# Mutating an antibody Fv against ribosomal protein bL12

The target is large ribosomal subunit protein bL12 from Phytoplasma australiense.

Target sequence: MAKLTKELFISALKEMSLLEIKELLDGLKEEFGIDPNALAVASAGPSNAPEAEEKTEFTVVMKNFGKNRLPVIKVIREITGLGLLDADKFIKVPDQKVKENVSKALAEDIKAKLEQAGAVIELQ

Starting Fv: VH: EVQLLESGGGLVQPGGSLRLSCAASGFTFSTYAMSWVRQAPGKGLEWVSAIDSSGGSTYYADSVKGRFTISRDNSKNTLYLQMNSLRDEDTAVYYCAKNDEGGNPFYLGDWGQGTLVTVSS VL: DIQMTQSPSSLSASVGDRVTITCQASQDINDYLNWYQQRPGKAPKLLIFEASTLHTGVPSRFSGSGSGTDFTFTISSLQPEDIATYYCQQDLSLPYTFGQGTKLEIK

Backbone model:
């Protein structure tokens, strides 16, 4: 088997779907025992001691709704179930707590949706 | 098709009371915010009041705050406006209007034909 | 409250003319501006929302433009059925406020 060159590898990746790339990464993980996602995190290094104070719960705070009210209201209504006029009032409260004490993954998902809509978000 | 039919208007003395009704059909009433808008004879439009879909939150123009009460009965598909302590300046055609939850949820996409309230001594 | 000022208060034009009505907000309302048509003796009808988007079933001769504080409503070729009063309305914040109206008549 000839060695895979950088250029050949990149060329093949350009023709692959996202599903095919995921399957390739999973295969690399199984074959070599290396998690590509862990390499992105590995700059923090395996700790000699556990990170004793890693935060496990987050509060999503909307500092303000930004320029565009309507996209932010749509996201807030999806997240909270509020009616139209209640959502409008909700987004006008500075430093509004959108969700409290949620996982990092959920907090980041909510933050991404609200920032895509134009809101200014802080995780606390 | 959306239909909104106002009723309950009429002639009333200053200080009196009226209750307006708006019968709704052709849409799922319980999922939409609703508004009342009025138009004095020969004048422009003035937003009066709004209510959220559940009826839990209500909003009023300063000119009617404390005197008017908006409510809804989602089981009867009906919007109400209780008007107390009526004044000459409340004389107007009162329109029931539906907020849209589609693209822009704050515009008034469907309107009734209105009911006339005349406040006169 | 956000004040909405329309110009002109009334106008008269011939069938086929291009008609322009302006609306000015007292503060930046982005594109949260709607246009309504009220024919004599009828309820208002929504024509345009979000400053420039035609409501379903509205003829393409109607158009809107602008953002911020200055908005324009245009009828590209006036028709006899366009006799009405036209209102702009901001929906950025309660109380939702209307312009004073522009009465359009046909010669």

All complexes here are computed models, so the binding outcomes drawn from them are predictions rather than measurements.

## 1. L:Y32V

L:Y32V, in CDR-L1, is predicted to impair binding. (H: and L: mark the binder's heavy and light chains, target residues have no prefix, and each chain is numbered sequentially.) Valine removes an aromatic ring and its hydroxyl, but neither version docks reliably enough to show what is lost. The starting Fv remains the baseline.

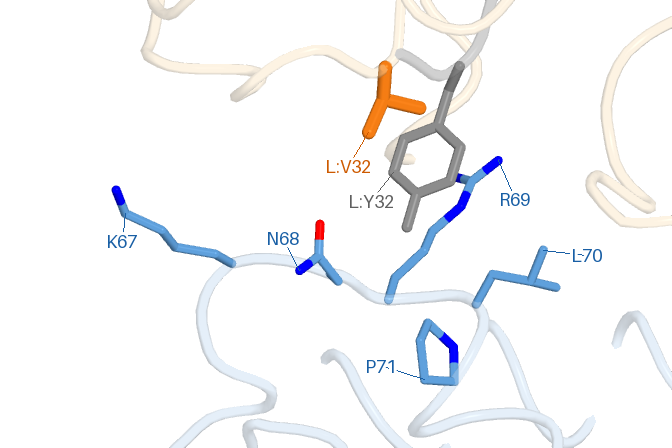
L:Y32V near target K67 to P71, with the old side chain in gray, the new one in orange and target residues in blue. Dashes in these pictures mark polar contacts in a single prediction; the text counts only contacts that most of the models share.

## 2. H:N104T

In CDR-H3, H:N104T is predicted to be harmful. An amide gives way to a β-branched alcohol, but with no dependable pose before or after, contacts cannot explain the result. The mutation is dropped.

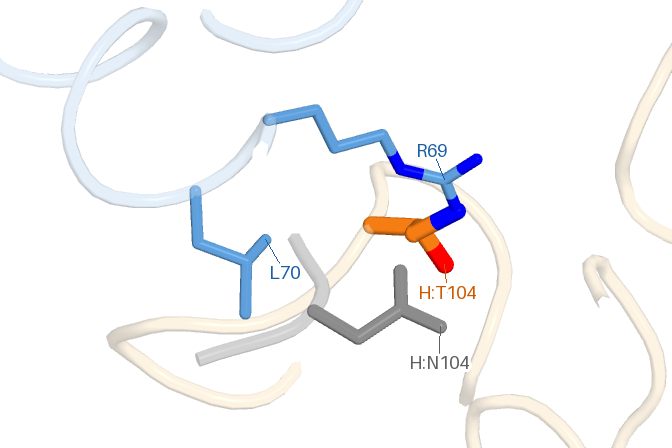
H:N104T beside target R69 and L70, with the old binder laid onto the new pose.

## 3. H:F106S

H:F106S, also in CDR-H3, is predicted to impair binding. Both poses are again uncertain, so a need for hydrophobic bulk here is only an inference from the chemistry. The baseline keeps its phenylalanine.

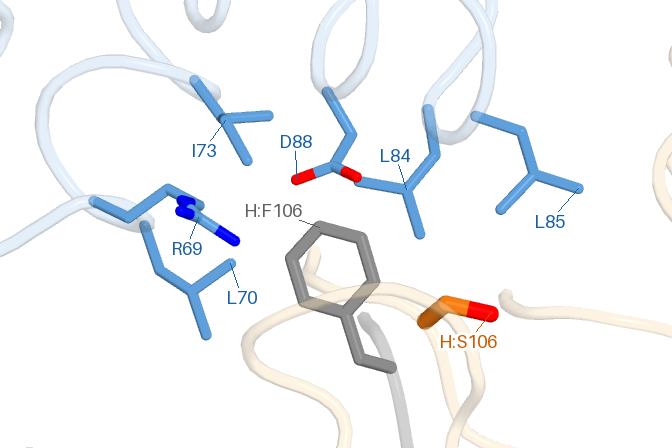
H:F106S with target R69, L70, I73, L84, L85 and D88.

## 4. L:L92D

The CDR-L3 mutation L:L92D is predicted to improve binding and joins the baseline. The Fv now settles into a credible pose, in which the backbone of L:D92 hydrogen-bonds to target K92. An acid plausibly suits the neighborhood of a lysine better than leucine does, although no salt bridge appears.

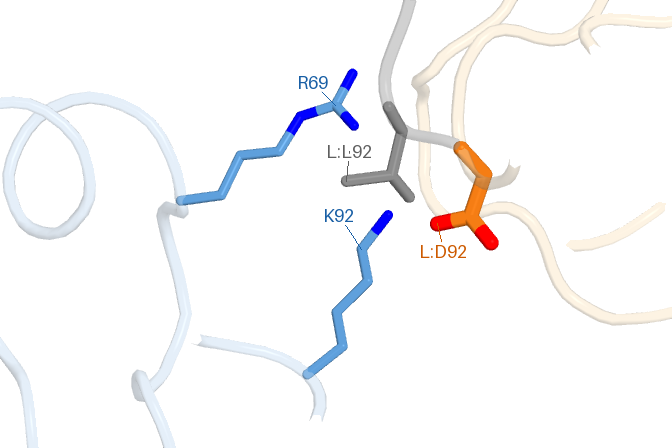
L:L92D with target R69 and K92.

## 5. H:S53D/H:S54R

Changing two adjacent CDR-H2 serines, H:S53D/H:S54R, is predicted to improve binding greatly. Neither serine holds a consistent contact with the target. In the mutant, H:D53 forms a salt bridge with R77 and a hydrogen bond to the L84 backbone, while H:R54 lies against L82 and G83 and hydrogen-bonds to the L82 backbone.

Loops often leave backbone groups free for polar partners, and the new bonds around this loop seem to outweigh the cost of placing H:R54 near the similarly charged R77. The mutations arrive together, so the gain belongs to the pair. Both are carried forward.

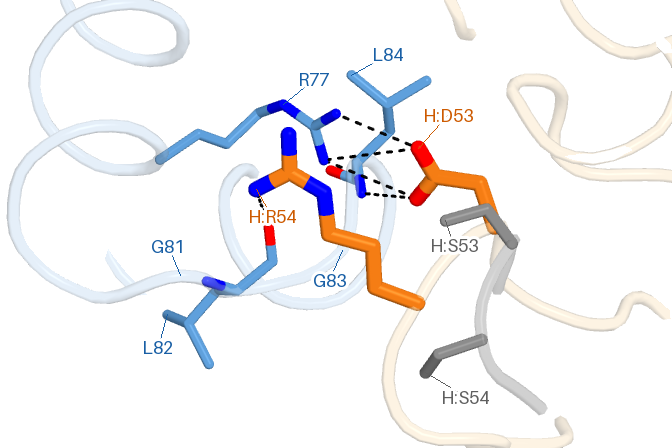
H:S53D/H:S54R with target R77 and G81 to L84.

## 6. H:D53H

H:D53H is predicted to be very harmful. Histidine rests against G83 but makes neither the R77 salt bridge nor the L84 backbone bond. Next door, H:R54 loses its packing and hydrogen bond with L82. A bulky, mostly neutral ring appears to unsettle both positions, and the aspartate stays.

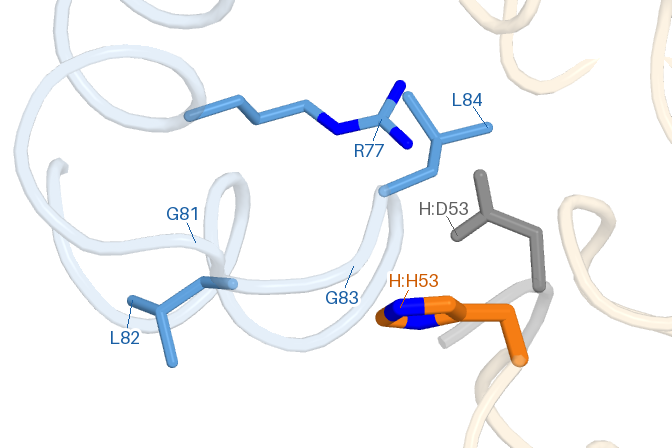
H:D53H alongside target R77 and G81 to L84.

## 7. H:D53E

Lengthening the acid by one methylene, H:D53E, is predicted to impair binding severely. Glutamate keeps the salt bridge with R77 but misses the L84 backbone. H:D52 also loses its packing against L85 and its bond to the D86 backbone, and H:R54 its bond to L82.

Charge alone is evidently insufficient. Aspartate's shorter reach probably lets it engage R77 while the rest of CDR-H2 stays seated, and the baseline retains it.

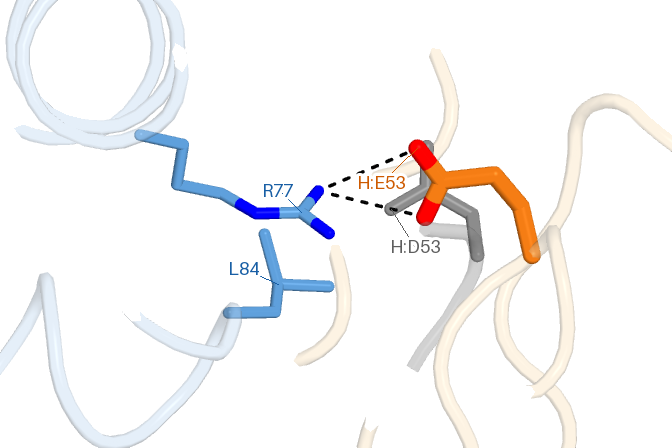
H:D53E with target R77 and L84, the old binder superimposed on the new pose.

## 8. H:N104D/H:F106L

The CDR-H3 double mutant H:N104D/H:F106L is predicted to be harmless, with no real gain. H:N104 only grazes R69 and L70, and aspartate grazes just L70, so little is at stake there. H:F106 nestles against R69, L70, I73, L85 and D88, of which leucine retains R69 and D88. That reduced packing seems to suffice, but neither mutation is adopted.

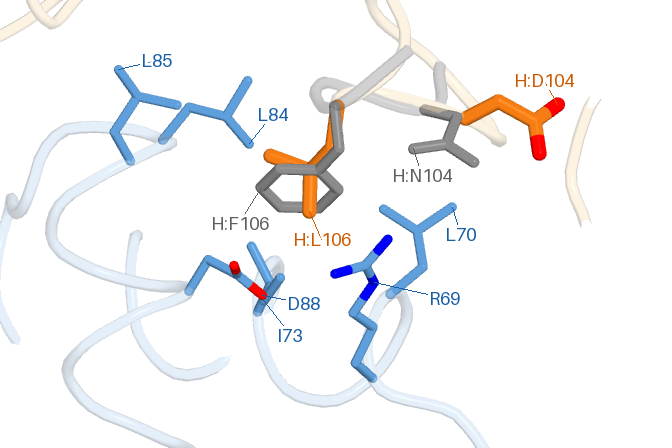
H:N104D/H:F106L with target R69, L70, I73, L84, L85 and D88.

## 9. H:D52T/H:S57I

Back in CDR-H2, H:D52T/H:S57I is predicted to be very harmful. In the baseline, H:D52 sits against G83, L84 and L85 and hydrogen-bonds to the backbone of L84, L85 and D86, while H:S57 hydrogen-bonds to D86. The mutant has no reliable pose and is discarded.

L84 to D86 begin a helix, where exposed backbone NH groups welcome a carboxylate. That may be why H:D52 fits despite the nearby negative charge of D86. Threonine lacks the carboxylate and isoleucine lacks serine's hydroxyl, so either change, or both, could be responsible.

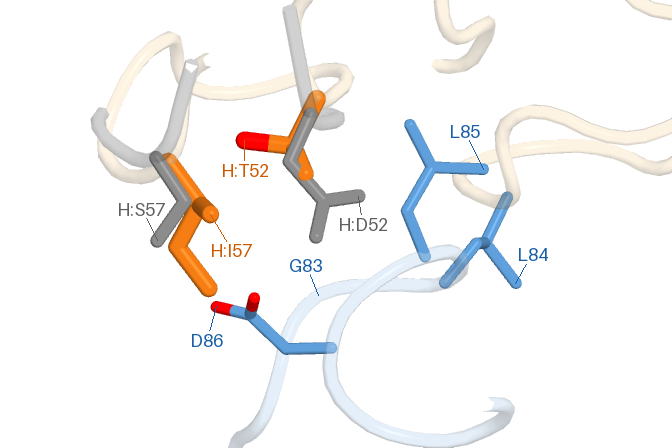
H:D52T/H:S57I laid onto the baseline pose, with target G83 to D86.

## 10. H:A33M

H:A33M, in CDR-H1, is predicted to impair binding sharply. Alanine and methionine both touch L85, and H:R54 even gains a hydrogen bond to the G81 backbone, so the contacts do not account for the drop. Crowding by the longer side chain is one possibility. Alanine is kept.

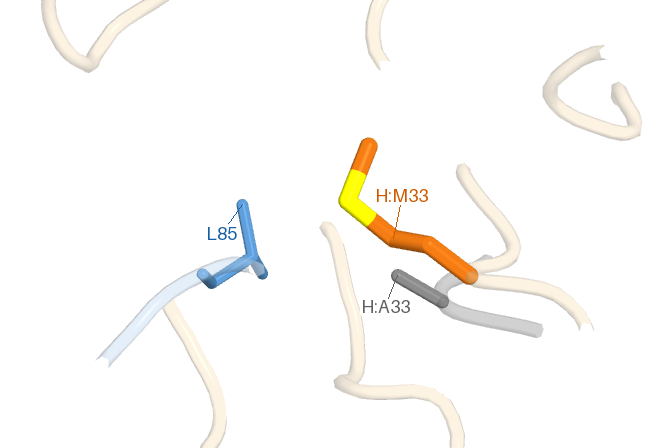
H:A33M next to target L85.

## 11. H:D52R/H:N104I

Pairing a CDR-H2 mutation with one in CDR-H3, H:D52R/H:N104I, is predicted to be very harmful. The Fv no longer docks convincingly, and the baseline stands. Arginine cannot accept the backbone hydrogen bonds that H:D52 does, whereas H:N104 has only glancing contact with R69 and L70 to lose. This makes H:D52R the likelier cause, but it is not isolated, and H:N104T shows that the other position can matter.

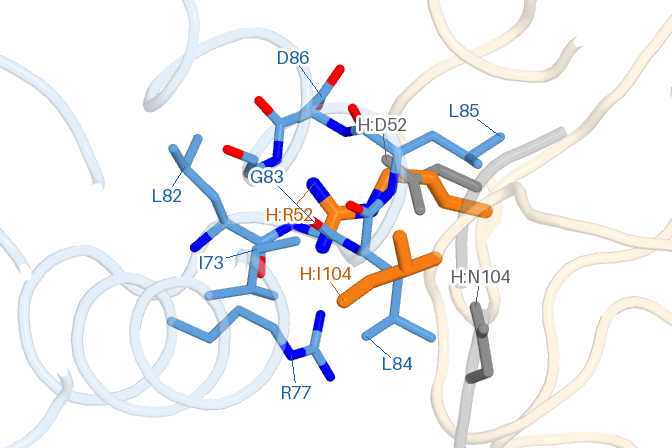
H:D52R/H:N104I laid onto the baseline pose, with target I73, R77 and L82 to A87.

## 12. H:D53R

The charge reversal H:D53R is predicted to impair binding heavily. The salt bridge and L84 backbone bond vanish, leaving a positive charge beside R77. H:D52 loses its bond to the D86 backbone and H:R54 its bond to L82. As with histidine and glutamate, the disruption spreads along the loop, and H:D53 remains in place.

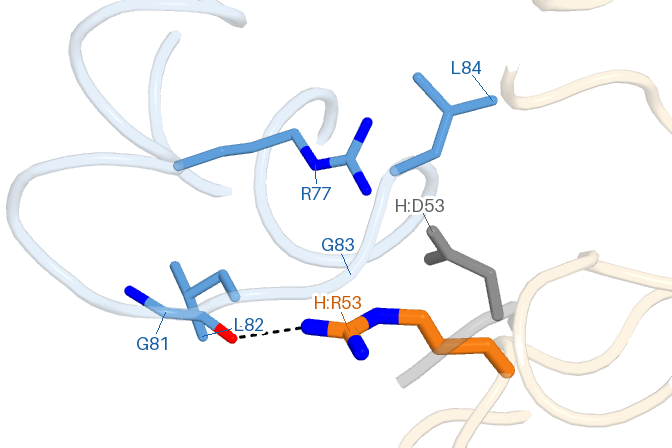
H:D53R near target R77 and G81 to L84.

## 13. H:F106L

On its own, H:F106L is predicted to leave binding about unchanged. Leucine keeps R69 and D88, gives up L70, I73 and L85, and picks up L84, which H:P105 stops touching. In agreement with mutant 8, the site appears to accept a sizable hydrophobic group without requiring a ring. With nothing gained, the baseline keeps H:F106.

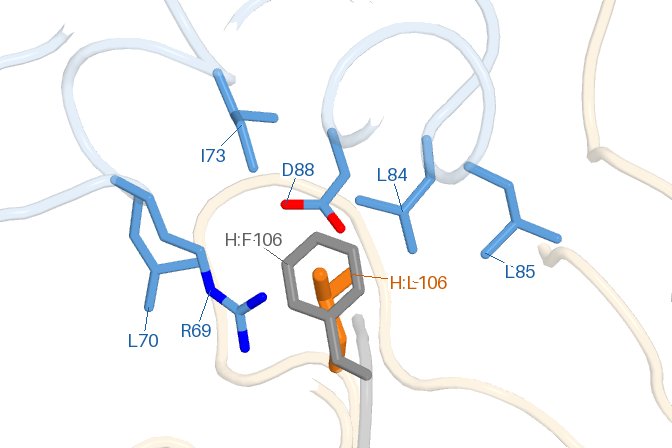
H:F106L among target R69, L70, I73, L84, L85 and D88.

## 14. H:F106R

H:F106R is predicted to be harmful and is not kept. Arginine finds no lasting contact, even with the acidic D88. New contacts from H:R54 to the G81 backbone and from H:P105 to D88 do not make up the difference. Taken with serine and leucine, this suggests that the patch around L70, I73 and L85 prefers a nonpolar partner, and R69 may also repel a positive charge.

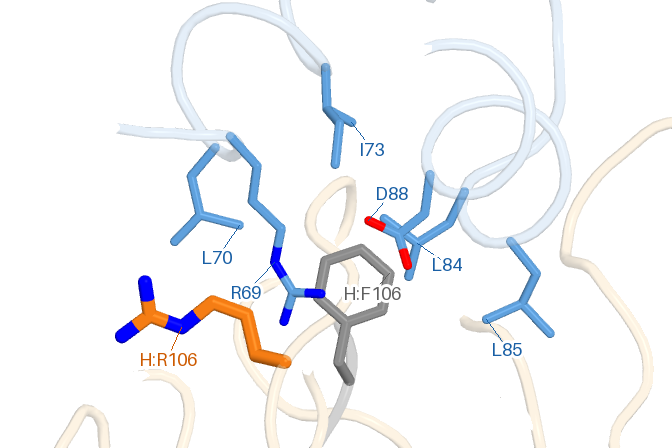
H:F106R with target R69, L70, I73, L84, L85 and D88.

## 15. H:P105S

H:P105S, in CDR-H3, is predicted to be helpful and enters the baseline. Proline rests against L70 and L84, whereas serine only brushes R69 and L70, and H:F106 loses touch with L85. The gains lie with the neighbors: H:E101 now contacts L70, and H:N104 meets N68 and hydrogen-bonds to the K67 backbone. Removing proline's backbone constraint probably lets the loop fit the target differently.

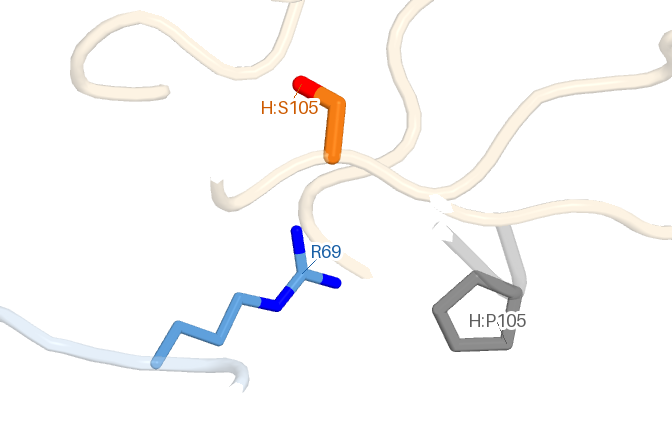
H:P105S near target R69, with the old binder laid onto the new pose.

## The best design and what the predictions favor

The best design combines L:L92D/H:S53D/H:S54R/H:P105S. It has a confidently modeled interface and is predicted to bind far better than the starting Fv.

Final Fv: VH: EVQLLESGGGLVQPGGSLRLSCAASGFTFSTYAMSWVRQAPGKGLEWVSAIDDRGGSTYYADSVKGRFTISRDNSKNTLYLQMNSLRDEDTAVYYCAKNDEGGNSFYLGDWGQGTLVTVSS VL: DIQMTQSPSSLSASVGDRVTITCQASQDINDYLNWYQQRPGKAPKLLIFEASTLHTGVPSRFSGSGSGTDFTFTISSLQPEDIATYYCQQDDSLPYTFGQGTKLEIK

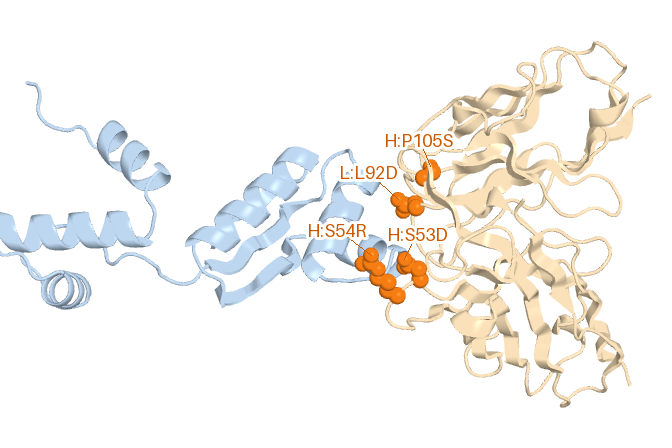
The whole final complex, with the target in pale blue, the binder in pale orange and side chains that differ from the start as orange spheres.

The predictions favor a closely fitted, polar CDR-H2 against target R77 and L82 to D86. Short acids suit H:52 and H:53, with H:D52 bonding to the backbone at the start of the helix and H:D53 linking R77 to the L84 backbone. H:R54 holds the L82 loop, H:S57 and H:Y59 offer hydroxyls to D86, and H:Y59 and the small H:A33 cover L85.

Around R69 and L70, they favor phenylalanine or leucine at H:106 and serine over proline at H:105. In that setting, H:N104 hydrogen-bonds to the backbone of K67, R69 and L70. The light chain meets R69 through L:Y32 packing and an L:D91 salt bridge, and aspartate is preferred to leucine at L:92, near target K92.

The models argue against longer or positive residues at H:53, methionine at H:33, serine or arginine at H:106, and both double mutants that remove H:D52. Valine at L:32 and threonine at H:104 are also disfavored, though they are tested only in the starting Fv, whose pose is uncertain.